The surface this binder covers on uridine kinase from Actinomycetes is a groove between two of the target's strands, flanked by loops and opening toward a group of helices. The starting minibinder, 63 residues long, lays a strand in that groove, rests two helices alongside it, and extends its tail toward the target's helices.

Target sequence: MVHVDDFYRDMPHERRWALSPEEGLQQYFDWQRLRREALEPLKSGQPAHYRPYSWLPTGGLAPRSIALAARPVIIVEGVYAARPEVKDLIDLAVLVETPRAERFRRLTARGHGNQHWWSRWDAAETLYFTRVRPTDTFDLVVPGH

Starting binder: QLRIRNKKRRKSIIKTLKEIIKELTEEGFSAEEIIEALIEYAKKQPSDETPQLAIDYRDYYFR

Predicted structure:
Amino acid sequence: MVHVDDFYRDMPHERRWALSPEEGLQQYFDWQRLRREALEPLKSGQPAHYRPYSWLPTGGLAPRSIALAARPVIIVEGVYAARPEVKDLIDLAVLVETPRAERFRRLTARGHGNQHWWSRWDAAETLYFTRVRPTDTFDLVVPGH
Amino acid sequence: QLRIRNKKRRKSIIKTLKEIIKELTEEGFSAEEIIEALIEYAKKQPSDETPQLAIDYRDYYFR
Repeated sequence: MVHVDDFYRDMPHERRWALSPEEGLQQYFDWQRLRREALEPLKSGQPAHYRPYSWLPTGGLAPRSIALAARPVIIVEGVYAARPEVKDLIDLAVLVETPRAERFRRLTARGHGNQHWWSRWDAAETLYFTRVRPTDTFDLVVPGH
Repeated sequence: QLRIRNKKRRKSIIKTLKEIIKELTEEGFSAEEIIEALIEYAKKQPSDETPQLAIDYRDYYFR
């Protein structure tokens, strides 16, 4: 399985936090690297080799690469997995959608520490699902929890 | 003939993936349980002509 979180963009945190919603939609994830290093080789039956994002407080890519063998079915999962920039490589697009009231309830339960960051992240997702990938354009929608 | 067989197999795999998702959704399984079932199905398929399934999220989590 290919995790989109492994392709979080390697950039300074301060720059990332200053991105507009439009910029965040394009730059939070390195979809060029996801495309080149995972989706294209795997679709052609070739192994993928890529350095995952480390998620360390210092950021950066992990020092070691993942080697992922081609499988009969490749699952790409994560936020923005069905973005238009990789759509030519996707055979089936599924959305896991948590109901709006539940999303809001869970966000408020996490506390208030990153409200500015949360608001920018949420604005980028709203832009995605209203302008770029409307929910009715997915092949299937599955309720999230 | 091999290319034709592989093309039919890819179409059949995509159809089966849709059926698994729809059936398990109707039975009330969670998204995590459905993804696990898709992974188990994928492991059993022959490895040529690899269909790609994207699972996108609209949830409460942010980075």

All structures and outcomes here are in silico predictions, and none is measured. Each step edits the binder and is compared with the parent, the best design so far.

What happens with Q45W in the binder's loop and A54L in its strand?

Result: The pair comes out far behind in the prediction. Trp45 meets the target's Pro72, as glutamine does. The parent's Ala54, however, fits against the target's Ala81, Ala82 and Ile90 while its backbone pairs with Leu92 and Val94. Leu54 loses that pairing and the pose shifts, suggesting too little room for leucine.

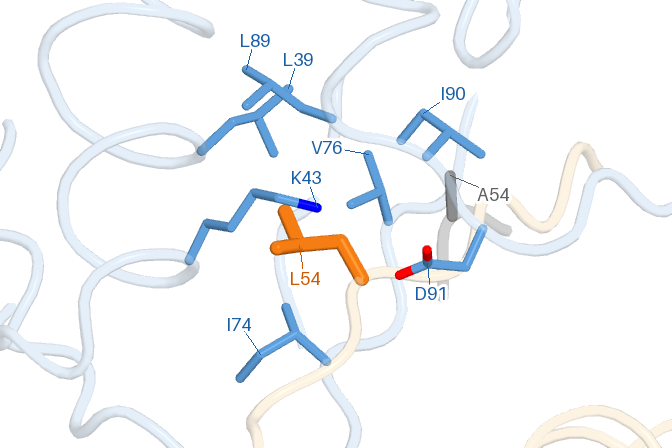
A54L (old binder overlaid on the new pose) near the target's Leu39, Val76 and Ile90, with the old side chain gray, the new orange and target residues blue. In every panel, a dashed line is a polar contact in that particular model; some don't hold up in repeat predictions, and the text doesn't count them.

How about L38N in the second helix, with S47I in the following loop?

Result: Predicted affinity is much lower. Ile47 keeps serine's contact with the target's Pro72, while Asn38 gives up a faint touch on its Ile75. These small differences explain little; perhaps the binder needs the leucine for its own fold.

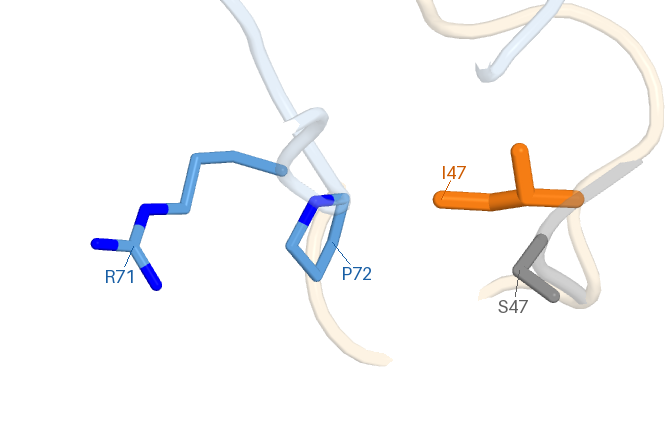
S47I beside the target's Arg71 and Pro72, with the old binder overlaid on the new pose.

What do L17F and I34M, one in each helix, do?

Result: They are expected to reduce affinity sharply. Both original residues only graze the target, whereas Phe17 settles against its Val73 and Met34 against its Val142. Meanwhile the binder's Leu53 loses the target's Val94, so the reshaped helix faces may disturb the neighboring strand.

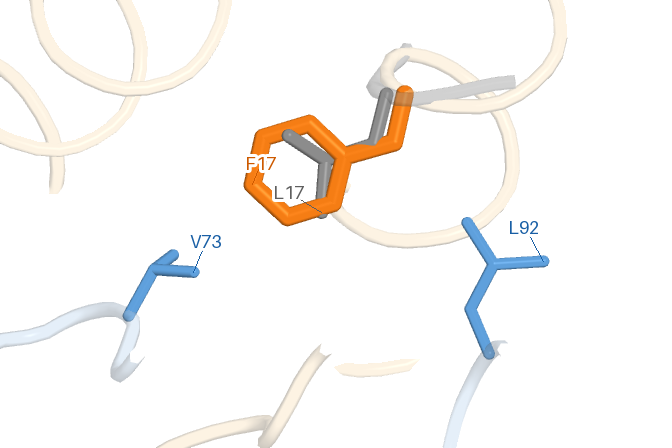
L17F with the target's Val73 and Leu92.

Suppose L17K in the first helix accompanies D56S in the strand?

Result: The combination is computed to be unfavorable. Lys17 gains a salt bridge to the target's Asp139. The parent's Asp56 hydrogen-bonds to the target's Tyr128 and to its backbone at Tyr80, Ala81 and Ala82, a natural seat for a carboxylate. Ser56 bonds to Gly78 and Val79 instead, probably a poor exchange.

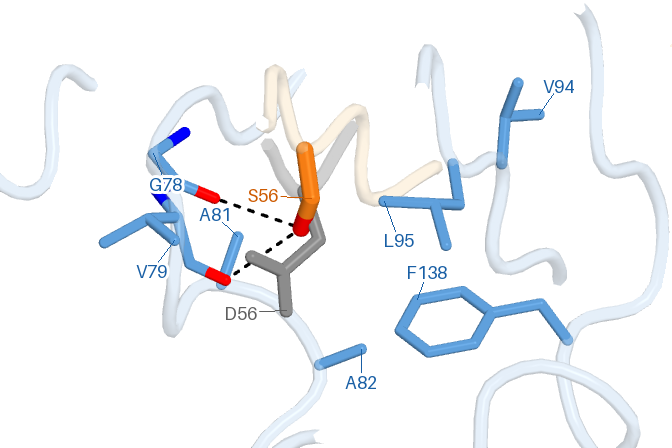
D56S among the target's Gly78, Val79, Ala81 and Ala82.

What follows from I39K in the second helix and P46I in the loop?

Result: Predicted affinity is about the same, and the parent stays. Lys39 still lies against the target's Met1, and Ile46 brushes its Pro72 just as proline does. Both positions appear tolerant.

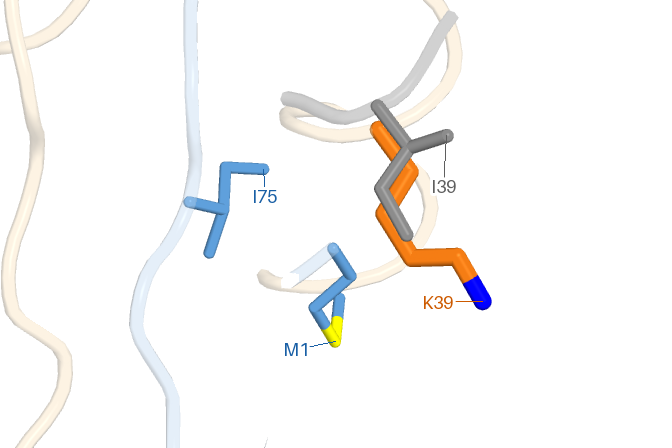
I39K near the target's Met1 and Ile75.

And if D56S is paired with I21M in the first helix?

Result: This is predicted to destabilize the complex greatly. Ser56 again lacks aspartate's hydrogen-bond network. Met21 reaches beyond the target's Leu140 to Leu92 and Val94, but the binder's Lys18 and Lys22 lose Leu140. Either edit, or both, could be responsible.

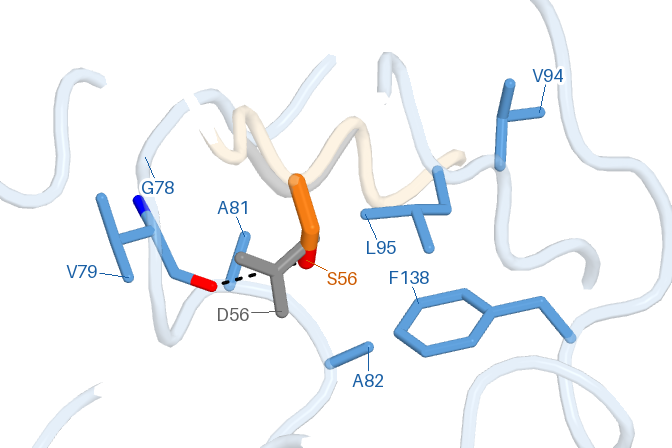
D56S with the target's Val79, Ala81, Ala82 and Phe138.

How does the tail respond to D59W and R63Y?

Result: The design comes out level in the prediction, so the parent remains. Trp59 removes a negative charge near the target's Glu125 but makes only glancing contacts. Tyr63 trades a salt bridge with the target's Asp5 for a hydrogen bond and adds contact with its Phe29. Gains and losses may cancel.

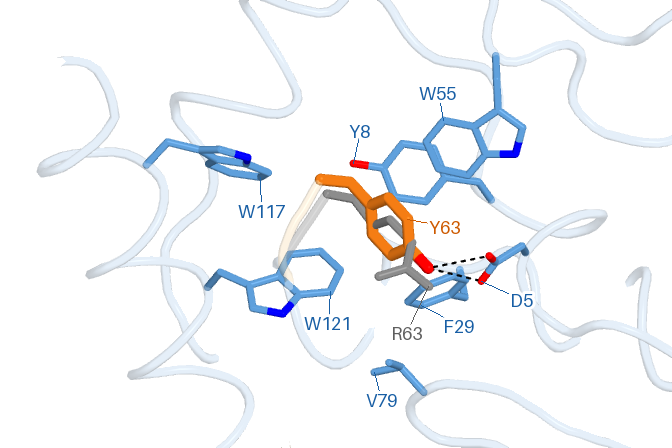
R63Y among the target's Asp5, Tyr8, Phe29, Trp55 and Trp121.

What about S47I together with F62L in the tail?

Result: Predicted affinity is lower. Ile47 again rests on the target's Pro72. The parent's Phe62 sits among the target's Leu107, Trp118 and Trp121, fitting company for an aromatic ring, while Leu62 only skims Arg110 and Trp118. The binder's Arg63 also loses its salt bridge, suggesting a looser tail.

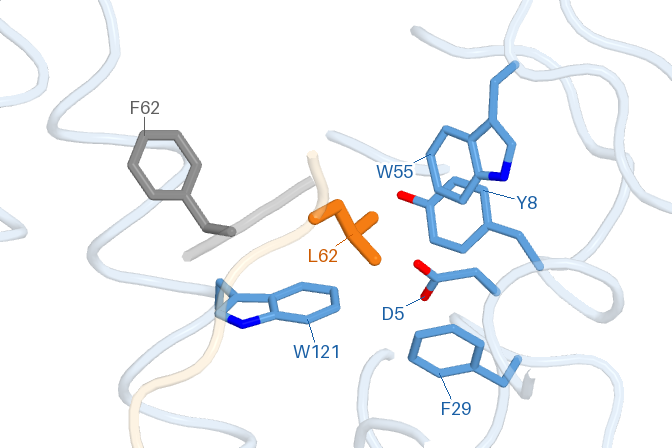
F62L with the target's Tyr8, Trp55 and Trp121, the old binder overlaid on the new pose.

Where do P51F, just before the strand, and F62M lead?

Result: They come out behind in the prediction. Phe51 adds a backbone hydrogen bond to the target's Pro72, which proline, lacking an amide hydrogen, cannot donate. Met62 keeps the target's Leu107 and gains Arg106 but leaves both tryptophans, which may outweigh the new bond.

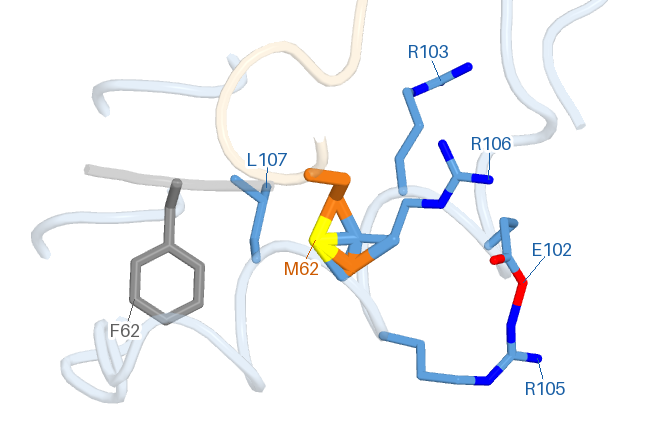
F62M near the target's Arg103, Arg106 and Leu107, with the old binder overlaid on the new pose.

What if the strand takes Q52T and A54K?

Result: The edits are computed to be strongly unfavorable. Thr52 loses glutamine's hydrogen bond to the backbone of the target's Leu39. Lys54 preserves strand pairing but pushes a long, charged side chain among the target's Val76, Ala81, Ala82 and Ile90. As with leucine, crowding seems likely, and the binder's Asp56 and Tyr57 also lose hydrogen bonds.

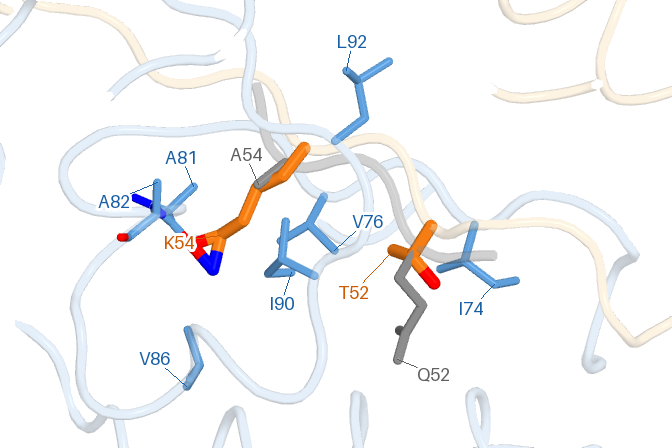
A54K and Q52T with the target's Ile74, Val76, Ala81, Ala82 and Ile90.

How do I21M and Q45R fare together?

Result: They fall far behind in the prediction. Arg45 loses the target's Pro72 and finds no lasting partner. Met21 adds the target's Val94, but once more the binder's Lys18 and Lys22 leave Leu140, hinting that methionine changes how the helix sits.

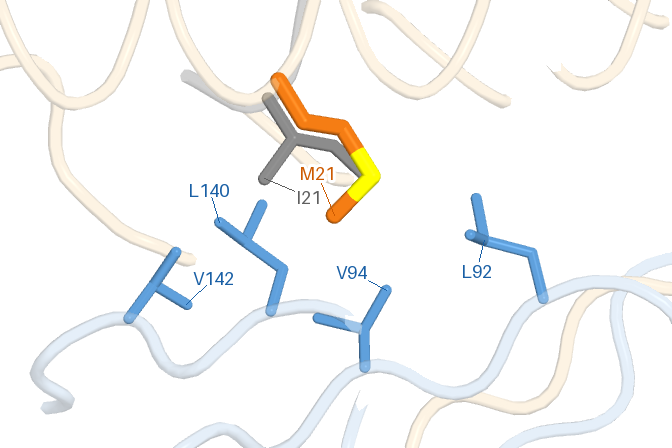
I21M beside the target's Leu92, Val94 and Leu140.

What of I21L and F62Y, both chemically conservative?

Result: A large drop in affinity is expected. Tyr62 keeps phenylalanine's partners and adds the target's Trp117. Leu21, like methionine, reaches the target's Val94 while the same binder lysines lose Leu140. That recurring pattern suggests isoleucine's shape matters, though no step changes it alone.

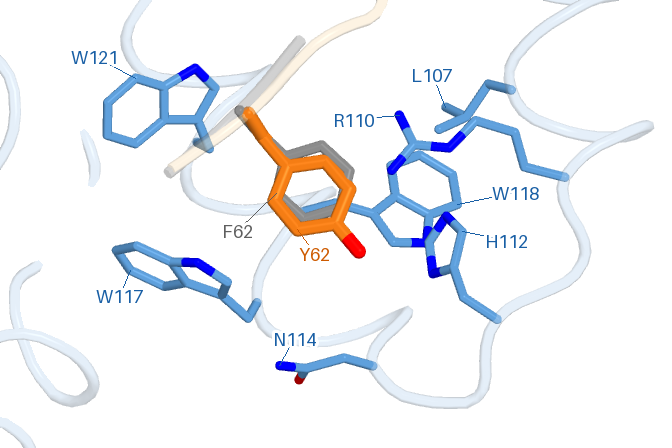
F62Y among the target's Leu107, Trp117, Trp118 and Trp121.

What do T50Y in the loop and Q52D in the strand bring?

Result: They are predicted to destabilize the complex. Thr50 in the parent hydrogen-bonds to the backbone of the target's Arg71 and touches Val73 and Ile74; Tyr50 lies against Gly45 and Pro72 instead. Asp52 loses the bond to the target's Leu39 and places a negative charge near its Asp91, a plausible source of repulsion.

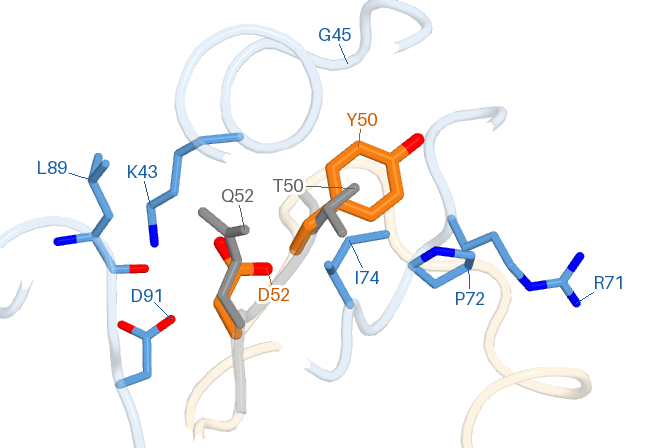
Q52D and T50Y with the target's Lys43, Gly45, Pro72 and Asp91.

How does P51V combine with F62R?

Result: Predicted affinity hardly changes, and the parent is kept. Val51 adds the backbone bond to the target's Pro72. Arg62 leaves the aromatic patch for salt bridges with the target's Asp5 and Glu77, while the binder's Arg63 loses its own to Asp5. The tail can apparently trade one anchor for another.

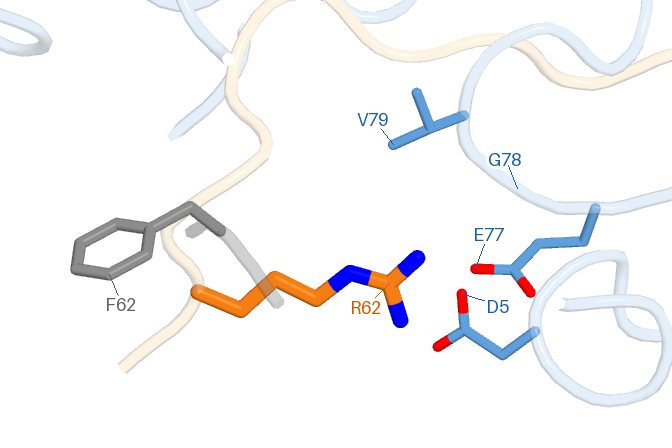
F62R with the target's Asp5 and Glu77, the old binder overlaid on the new pose.

And Q45I with F62S?

Result: The pair is expected to reduce affinity. Ile45 maintains contact with the target's Pro72, but Ser62 holds nothing consistently, and the binder's Arg63 loses the target's Tyr8 and Trp55. Serine seems to give up the aromatic anchor without supplying a replacement.

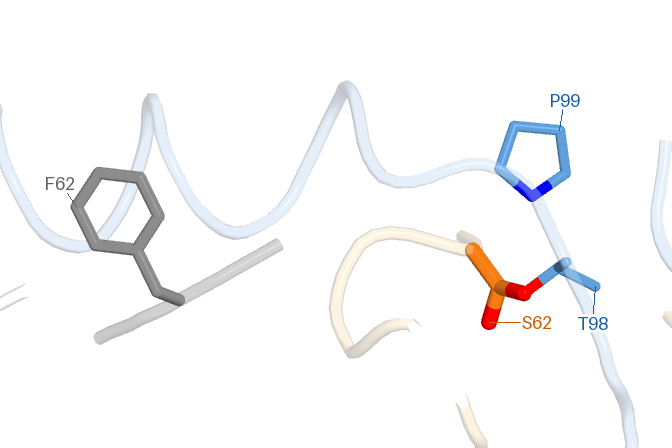
F62S near the target's Thr98 and Pro99, with the old binder overlaid on the new pose.

What happens when T50Y is joined by Y60R in the tail?

Result: This design comes out ahead in the prediction and becomes the parent. Tyr50 exchanges threonine's hydrogen bond for broad contact with the target's Lys43, Ser44, Gly45, Ala70 and Arg71. Arg60 leaves tyrosine's site by the target's Arg103, Arg106, Leu107 and Arg110 to form a salt bridge with Glu77 and touch Val79. The binder's Tyr61 now meets the target's Trp118 and Trp121. T50Y trails when paired with Q52D, so its partner evidently matters, but neither edit can claim the gain alone.

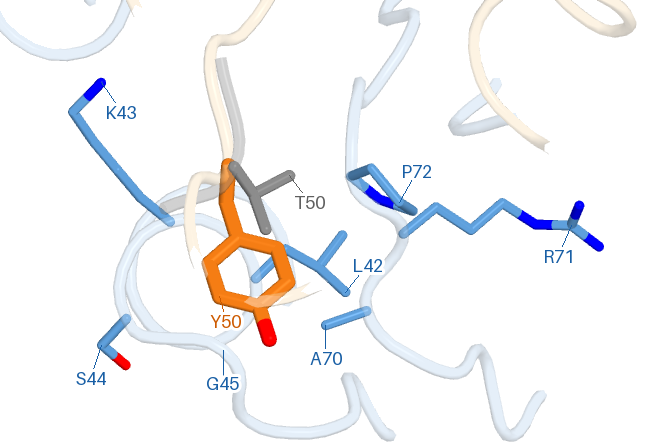
T50Y with the target's Lys43, Ser44, Gly45, Ala70 and Arg71.

On this parent, what do E49V in the loop and L53V in the strand do?

Result: Predicted affinity is higher, and both edits carry forward into a new parent. Val49 loses glutamate's faint contact with the target's Arg71 and Pro72. Val53 keeps the backbone pairing with the target's Ile74 and Val76 and still touches Leu92, though no longer Val94. The contacts do not explain the gain; valine's preference for strands may contribute.

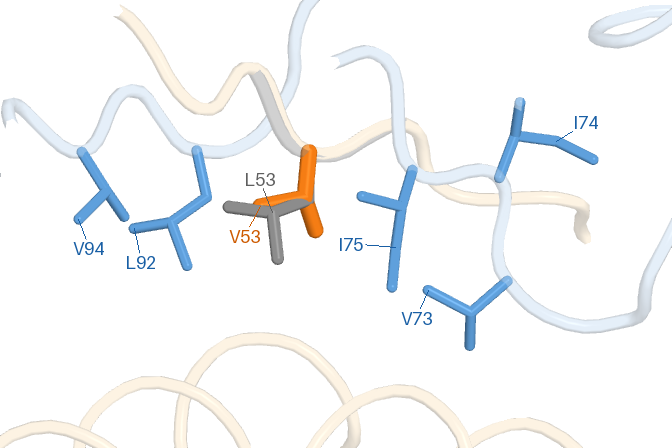
L53V among the target's Val73, Ile74, Ile75, Leu92 and Val94.

What about Q52I and R58H, at opposite ends of the strand?

Result: The change is computed to be roughly neutral, so the parent stands. Ile52 loses the hydrogen bond to the target's Leu39 but adds nonpolar contact with its Leu89 and Ile90. His58 gives up the salt bridge to the target's Glu97 while staying against Glu97 and Phe129 and touching Arg103. Added packing may offset the lost polar bonds.

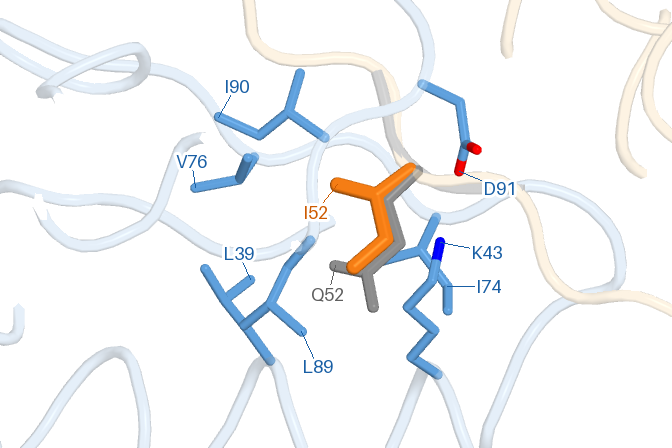
Q52I with the target's Leu39, Lys43, Ile74, Leu89 and Ile90.

The best design overall carries E49V, T50Y, L53V and Y60R. It comes out far ahead of the start in the prediction, with a confidently modelled interface.

Final binder: QLRIRNKKRRKSIIKTLKEIIKELTEEGFSAEEIIEALIEYAKKQPSDVYPQVAIDYRDRYFR

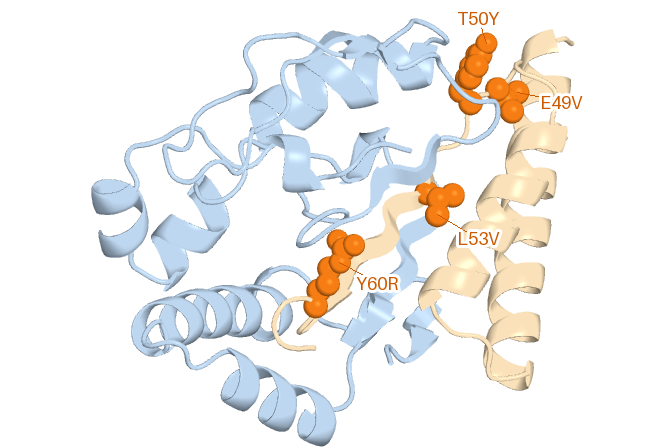
The whole final complex, with the target pale blue, the binder pale orange and side chains that differ from the start as orange spheres.

So what does this target want? Since edits always come in pairs, individual preferences are inferences. The predictions favor a binder strand, positions 52 to 58, whose backbone pairs with the target's Ile74 to Gly78 on one side and Asp91 to Val96 on the other. Along it they favor glutamine or isoleucine at 52, valine at 53 (alongside Val49), a small alanine at 54, and aspartate at 56 to bond with the target's Tyr80 to Ala82 loop.

Around that strand, the predictions favor the binder's Ile21 against the target's Leu140, and Tyr50 together with Arg60, whose charge complements the target's Glu77. Binder position 62 appears to need an anchor, either phenylalanine against the target's tryptophans or arginine at its acidic residues. They disfavor bulk at 54, serine at 56, a negative charge at 52, leucine or methionine at 21, and residues at 62 that offer neither anchor. Designs that replace the binder's Leu17, Gln45 or Ser47 also trail, so leaving those alone is the safer course.